Q: What surface does the binder cover on this target, an alpha-type protein kinase domain-containing protein?

A: A mostly helical patch, with a little adjoining loop and strand, where acidic and basic side chains surround hydrophobic ones. Every structure and outcome here is a computed prediction, and none has been measured.

Q: The binder is an antibody Fv, numbered sequentially along each chain.

Target: MTDWTWEYNPSEAYVADGLAPGVVAEVERLATELTALGVDAAKVGRPFDREGGLREFDILGGRGFISFLSVPRHHCIYICNVTWYG

Starting design: VH: QVQLPESGPRLVKPSETLSLTCSVSGESISNEKYAWTWIRQHPGKGLEWIGNIDYSGNTNYSPSLKTRLTISIDTSKNQFYLRLNSATAADTAVYYCARGENDLPRILGNSYKMDVWGQGTTVTVSS VL: DIVMTQSPLSLPVTPGEPASISCRSSQSVLSKAGLDVLDWYLQKPGQSPQLLIYLVSRRASGVPDRFSGSGSGTYFTLKISRVEAEDVGVYYCMQSLGGLNTFGQGTKVEIK

The two are predicted to dock like this:
């Protein structure tokens, strides 16, 4: 199976709870776009931590950021954090 | 199967407007990840990118052609168009349309690879 | 304007041997996303161009694995591990940074 998927990690409730529906919609659109990059998603954005493989980039015109992990063995993008300053 | 036939007059007189149509079949032109692209190739020369347009009407134009160039889109007809004003013999070329697919998260920019091409149509600008 | 310069411009090859084409850009093609936006196209004799490689090293659908791409920044390479007769044609690199695209001048690959 060469198709990539995405999911919230640890869960949708943990990552997305309390976010406005429009913010959630944008996060899920970005997650889908990251799956199209497959292994190259690991190069996107900036490192969040040096050894954890977590990547991040700004969203919503700089009013928030998204953190994600690309795991090629799973063919999966994990959305791990969404920060929104409102 | 997606196809992109080009059509329009094959002979254009100098100073007149070069006008071409690309008809998209096999999919909808209204997809936000695509930009619809014109490319040309002068006789015996390499490829020259002309410009593109997305489904909402945003355009990017080659700086060398920008002052004479209009690219437009009609989503109801599933077509996009090239108009190049004030044609000269230097505009004689094979003209291709192509589908550009964005590889990047849109918030981080656009990078269109041209993954589907038309067959090309020769336009001659001559008296 | 980003100028793309290919080398060599003409590449006579013998089937079964490797081939290599280089592409240099006048400035970095590294996008805001952290990826170099560099593609390769092939135009076989009498045909429309076709996409071979995108994002430096990703093969387009249906492209044989004897084609590979590499590079970063301003210098990129397309390699064919064993040239076949069907690989003749003109190879173009293209940058797509910032919504404006520029092709290299092309490299003609032909059987010697």
């Amino acid at each position: 199976m060469t198709d990539w998927t995405w999911e919230y990690n640890p869960s949708e409730a943990y990552v997305a709870d309390g976010l406005a529906p429009g913010v959630v919609a944008e996060v899920e659109r970005l997650a889908t776009e990251l799956t199209a990059l497959g292994v190259d998603a690991a190069k996107v954005g900036r490192p969040f931590d040096r050894e954890g493989g977590l990547r991040e980039f700004d969203i919503l015109g700089g009013r928030g950021f998204i953190s994600f992990l690309s795991v090629p063995r799973h063919h999966c993008i994990y959305i791990c954090n969404v920060t929104w300053y409102g | 199967q997606v196809q992109l036939p080009e059509s329009g007059p094959r002979l254009v007189k100098p100073s007149e407007t070069l006008s071409l149509t690309c008809s998209v079949s096999g999919e909808s032109i209204s997809n936000e990840k695509y930009a619809w692209t014109w490319i040309r190739q002068h006789p015996g020369k390499g490829l020259e990118w002309i410009g593109n347009i997305d489904y909402s009407g945003n355009t990017n134009y080659s700086p060398s052609l920008k002052t004479r160039l209009t690219i437009s889109i009609d989503t109801s007809k599933n077509q996009f168009y090239l108009r190049l004003n004030s044609a000269t013999a230097a505009d004689t070329a094979v003209y291709y349309c192509a589908r550009g697919e964005n590889d990047l998260p849109r918030i981080l920019g656009n990078s269109y690879k041209m993954d589907v091409w038309g067959q090309g149509t020769t336009v001659t600008v001559s008296s | 304007d980003i100028v793309m310069t290919q080398s060599p411009l003409s590449l006579p090859v013998t089937p079964g041997e490797p081939a290599s084409i280089s592409c240099r850009s006048s400035q970095s093609v590294l996008s805001k996303a952290g990826l170099d936006v560099l593609d390769w196209y092939l135009q076989k004799p009498g045909q429309s161009p076709q996409l071979l490689i995108y994002l430096v090293s990703r093969r387009a659908s249906g492209v044989p694995d004897r084609f590979s791409g590499s590079g970063s920044g301003t210098y990129f390479t397309l390699k064919i591990s064993r040239v076949e007769a069907e690989d003749v044609g003109v190879y173009y690199c293209m940058q797509s940074l910032g919504g404006l695209n520029t092709f290299g001048q092309g490299t003609k690959v032909e059987i010697k």

The first round mutates VH Leu108 to Asp, in CDR-H3. What happens?

A: The starting design has no reliable pose, so Leu108 has no known partners. The predicted effect is negative. The variant also lacks a dependable placement, so contacts offer no explanation.

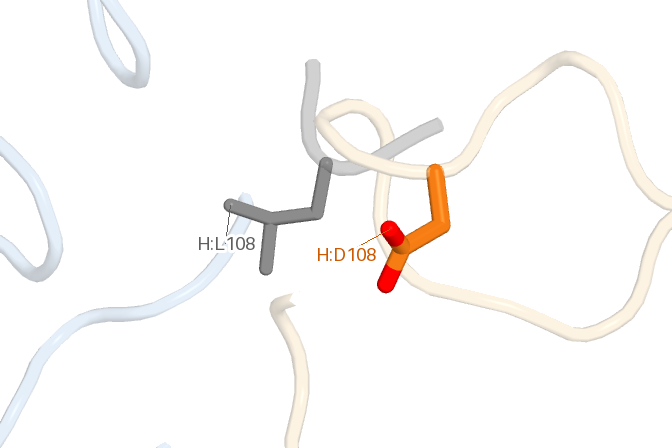
VH Leu108 to Asp, with no target residue close enough to draw; close-ups show old side chains in gray, new ones in orange and target residues in blue. Throughout, dashed lines are the polar contacts of just the one model drawn; the description keeps to bonds found in a majority of the models.

Q: What about VL Arg58 to Phe, in CDR-L2?

A: The contacts of Arg58 are equally uncertain. This too has a negative predicted effect and leaves the pose unresolved. The starting design remains the parent sequence, the best so far, on which the next mutation is made.

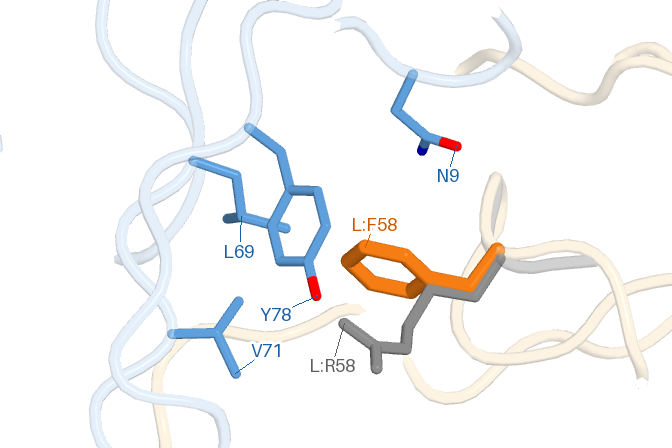
VL Arg58 to Phe, with target Asn9, Leu69, Val71 and Tyr78.

Q: And VH Pro105 to Asp, in CDR-H3?

A: Pro105 cannot be placed against the target either. The predicted effect is positive, and Asp105 is carried forward. A pose emerges in which its backbone hydrogen-bonds to target Glu33. Removing proline may let the loop settle, but two negative charges now sit close together, so the side chain's chemistry does not explain the gain.

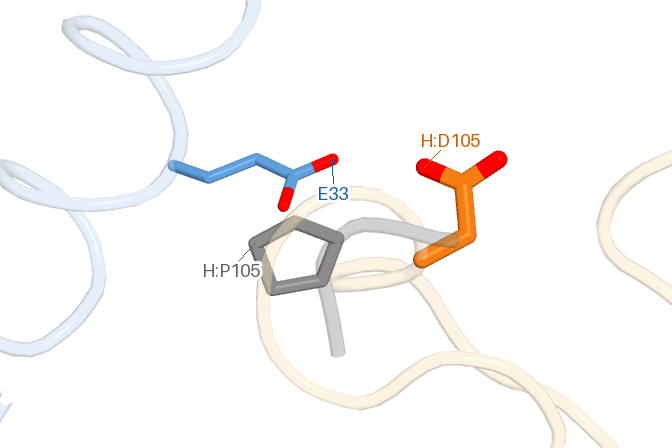
VH Pro105 to Asp, with target Glu33.

Q: Suppose VH Asp105 goes to Lys and VH Ile107 to Arg?

A: Asp105 has that bond to Glu33. Ile107 rests against target Leu30, Glu33, Leu34, Leu37 and Val44, and its backbone also bonds to Glu33. Together the mutations have a strongly negative predicted effect, and the pose becomes unreliable. Forcing arginine's charge into a hydrophobic patch is a plausible cause, though Lys105 may contribute.

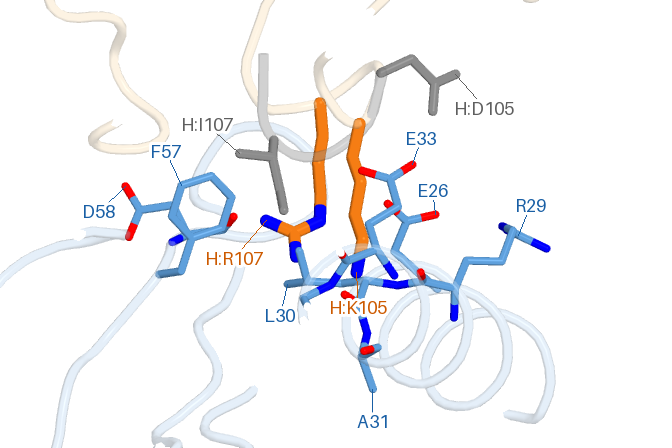
VH Asp105 to Lys and Ile107 to Arg, with target residues including Leu30, Glu33, Leu34 and Phe57.

Q: How about VH Asp105 to Asn with VL Leu55 to Ala?

A: Asp105 lies beside target Glu33, while Leu55, in CDR-L2, only grazes target Leu37. The predicted effect is large and negative, with no clear pose left. Asparagine should ease the charge repulsion, so the contacts give little explanation. Leu55 might support the neighboring loops, but the two mutations cannot be separated.

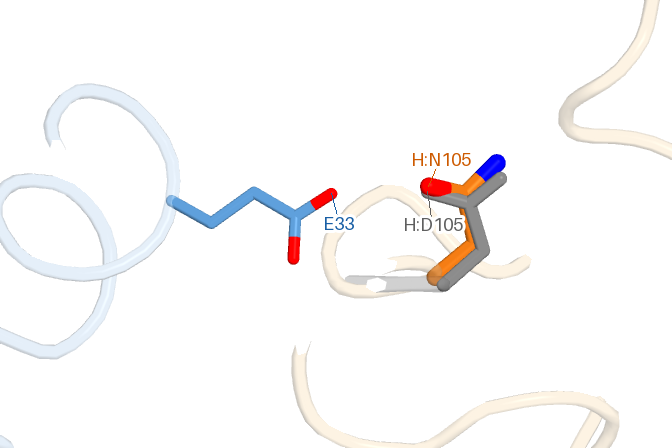
VH Asp105 to Asn, with target Glu33.

Q: What does VH Leu104 to Asp do?

A: Leu104 leans on target Glu33 and Leu37. Its replacement is strongly negative in the prediction, and the binder loses its defined placement. Aspartate probably gives up hydrophobic contact with Leu37 while bringing another negative charge toward Glu33.

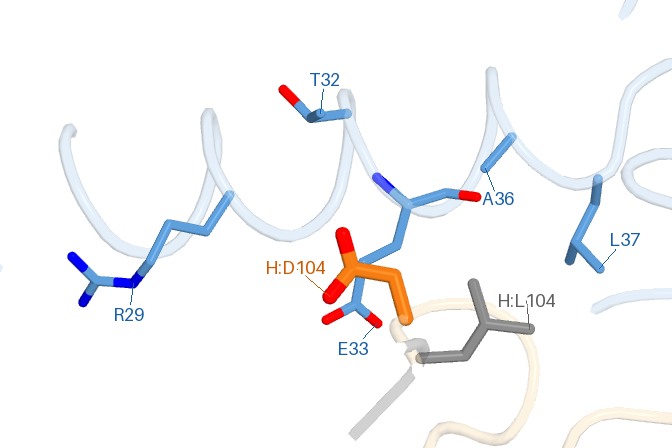
VH Leu104 to Asp, with target Arg29, Thr32, Glu33, Ala36 and Leu37.

Q: Next come VH Gly109 to Pro and VL Arg58 to His.

A: Gly109 has no lasting target contact. Arg58 forms a salt bridge with target Asp40, lies against Leu37, and hydrogen-bonds to the backbones of Ala36 and Leu37. The predicted effect is strongly positive, and both mutations join the parent sequence. His58 keeps the Leu37 contact and hydrogen-bonds to Asp40, while Pro109 makes no consistent contact. Proline may stiffen CDR-H3, or the compact histidine may fit better; neither can be credited alone.

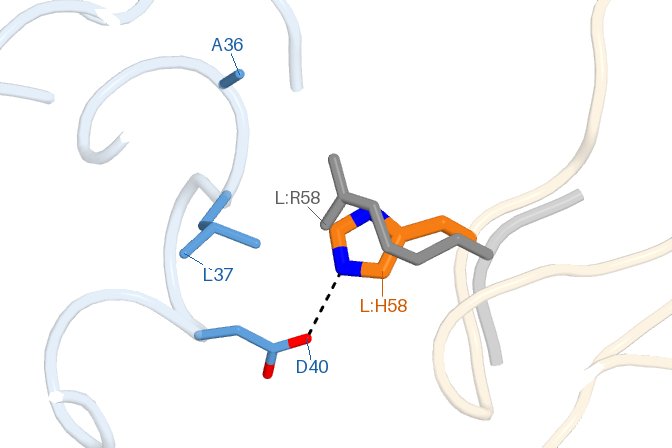
VL Arg58 to His, with target Ala36, Leu37 and Asp40.

Q: And VL Leu35 to Asp, in CDR-L1?

A: Leu35 nestles against target Leu37, Lys43 and Val44. A large negative effect is predicted, and the pose is no longer trustworthy. Although lysine could pair with an acid, this spot seems to need a nonpolar side chain against the leucine and valine.

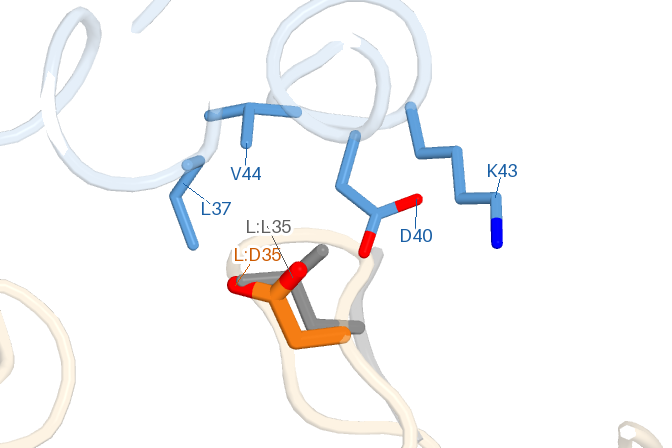
VL Leu35 to Asp, with target Leu37, Asp40, Lys43 and Val44.

Q: What follows from VH Asp103 to Pro with VL Lys32 to Arg?

A: Asp103 just brushes target Glu33, and Lys32 has no stable partner on the target. The pair's predicted effect is strongly negative, leaving the placement uncertain. Such sparse contacts do not account for it, though proline at this position could distort CDR-H3.

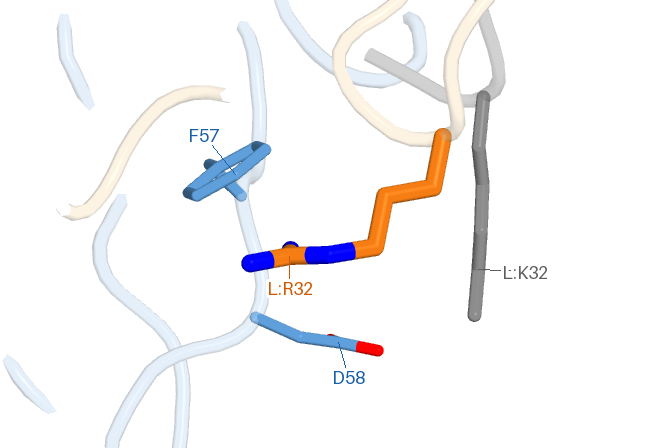
VL Lys32 to Arg, with target Phe57 and Asp58.

Q: Take VH Ile107 to Val with VL Leu35 to Thr.

A: In the current parent sequence, Ile107 contacts target Leu30, Glu33, Leu34 and Val44, and Leu35 contacts Leu37, Lys43 and Val44. The predicted effect is negative by a wide margin. No convincing pose survives. Both replacements are smaller and threonine is more polar, so together they probably leave the hydrophobic patch poorly covered.

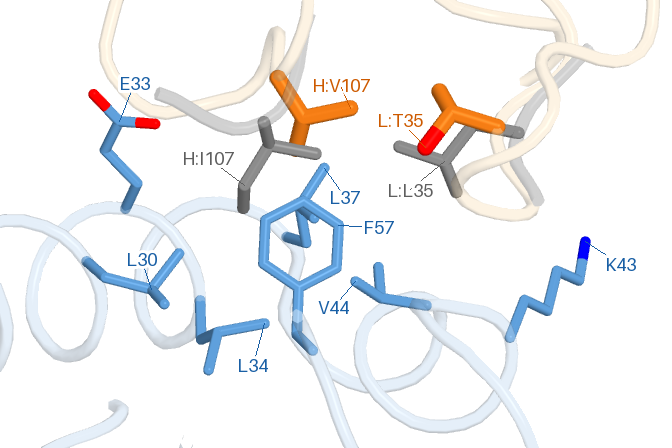
VH Ile107 to Val and VL Leu35 to Thr, with target residues including Leu30, Leu34, Leu37 and Val44.

Q: And VH Ile107 to Met with VL His58 to Tyr?

A: Ile107 sits in that same patch, and His58 touches target Leu37 and bonds to Asp40. Here the prediction shows a large negative effect. Met107 keeps the old contacts and reaches target Leu37 and Phe57, while Tyr58 hydrogen-bonds to Asp40 and the Leu37 backbone. However, VH Leu104 loses touch with Leu37, and VL Leu35 with Lys43. The longer side chains may displace their neighbors, offsetting their own added contacts.

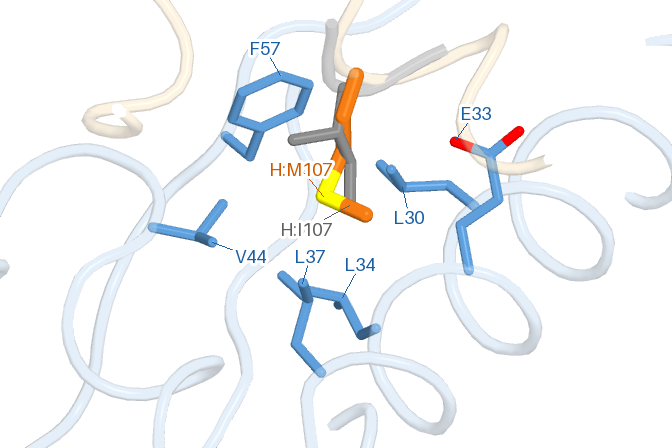
VH Ile107 to Met, with target Leu30, Glu33, Leu34, Leu37, Val44 and Phe57.

Q: What about VH Lys113 to Arg?

A: Lys113, in CDR-H3, makes no regular contact with the target. The predicted effect is about neutral, so the parent sequence stands. Arginine finds no partner either, which fits a swap that preserves charge outside the interface.

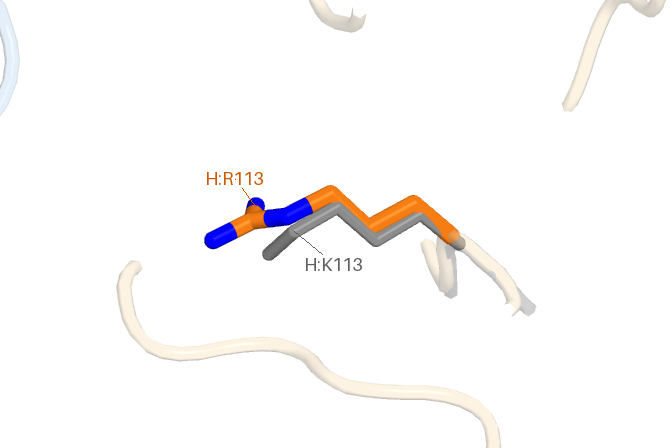
VH Lys113 to Arg, with no target residue close enough to draw.

Q: And VL Ser57 to Arg, in CDR-L2?

A: Ser57 skims target Asp40. This comes out essentially neutral in the prediction and is not kept. Arg57 lies against Asp40 and forms a salt bridge with it, but also approaches target Lys43, so attraction and repulsion may cancel.

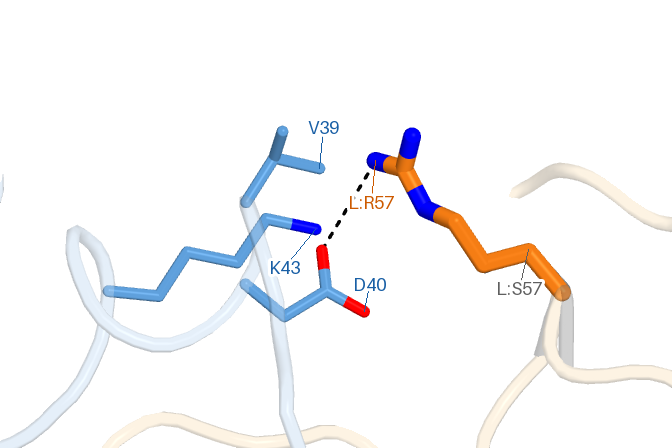
VL Ser57 to Arg, with target Val39, Asp40 and Lys43.

Q: What happens with VH Glu101 to Leu and VH Asp105 to Pro?

A: Glu101 has no persistent target contact, and Asp105 still bonds through its backbone to Glu33, acid beside acid. The predicted effect is positive, and both are carried forward. Leu101 makes no steady contact, Pro105 rests on Glu33, and VH Arg106 gains a salt bridge to Glu33 and contact with target Leu30. Removing two negative charges may suit this acidic stretch, though their shares are unknown. Pro105 is the starting residue, so its value apparently depends on the surrounding sequence.

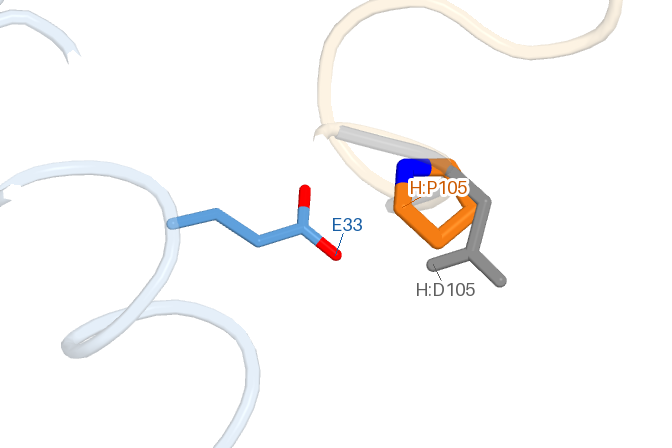
VH Asp105 to Pro, with target Glu33.

Q: How do VH Arg106 to Glu and VH Ile107 to Val fare?

A: Arg106 forms salt bridges with target Glu26 and Glu33 and lies along Arg29, Leu30 and Glu33, despite sharing Arg29's charge. Ile107 covers Leu30, Glu33, Leu34, Leu37 and Val44. The combined predicted effect is negative. Glu106 pairs with Arg29 but faces both glutamates, and Val107 packs only against Val44, although both backbones still bond to Glu33. Charge repulsion and lost hydrophobic contact could each contribute.

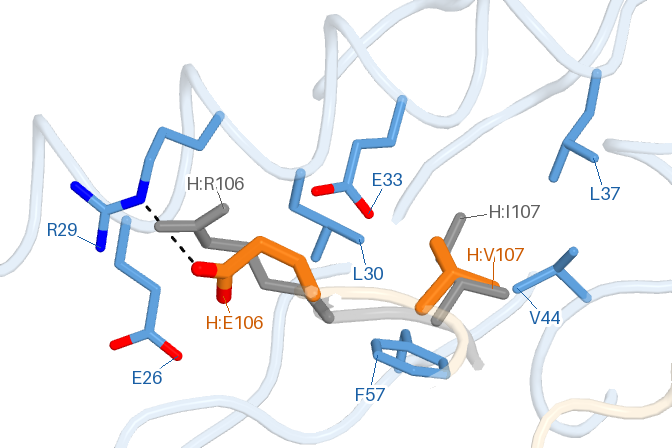
VH Arg106 to Glu and Ile107 to Val, with target residues including Glu26, Arg29, Leu30, Glu33 and Val44.

Q: Which design is best overall?

A: The parent sequence from round fourteen. It differs from the start by VH Glu101 to Leu, VH Gly109 to Pro and VL Arg58 to His. It is predicted to be far better, with a confidently modelled interface.

Final design: VH: QVQLPESGPRLVKPSETLSLTCSVSGESISNEKYAWTWIRQHPGKGLEWIGNIDYSGNTNYSPSLKTRLTISIDTSKNQFYLRLNSATAADTAVYYCARGLNDLPRILPNSYKMDVWGQGTTVTVSS VL: DIVMTQSPLSLPVTPGEPASISCRSSQSVLSKAGLDVLDWYLQKPGQSPQLLIYLVSHRASGVPDRFSGSGSGTYFTLKISRVEAEDVGVYYCMQSLGGLNTFGQGTKVEIK

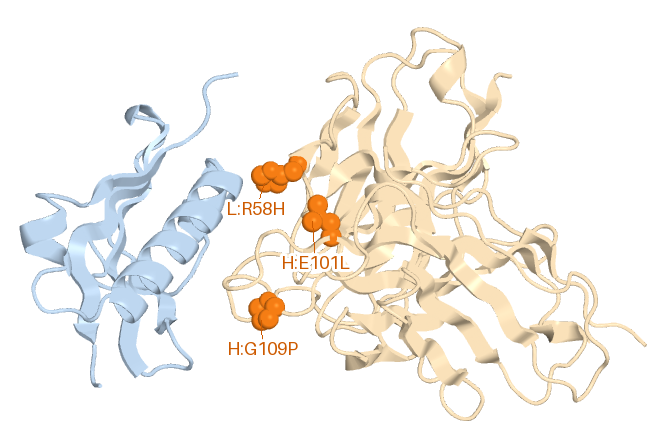
The final complex, with the target pale blue, the binder pale orange and side chains that differ from the start as orange spheres.

Q: What does this target want from a binder?

A: The predictions favor hydrophobic cover over target Leu30, Leu34, Leu37 and Val44, supplied by VH Ile107, VH Leu104 and VL Leu35. Acids at either leucine fare badly, as does every tested combination that replaces Ile107.

Around that core, they favor a positive side chain at VH 106, facing target Glu26 and Glu33, and backbone hydrogen bonds from VH 106 and 107 to Glu33. In the best model, VH Pro105 also rests on Glu33, and VL His58 offers a compact hydrogen-bonding partner to target Asp40. VL Ala33, untested here, bonds backbone to backbone with target Gly45 and touches Phe57.

They argue against putting charge into the hydrophobic patch, shrinking the side chains that cover it, or adding bulk that displaces neighbors. An extra salt bridge near a like charge may bring no gain.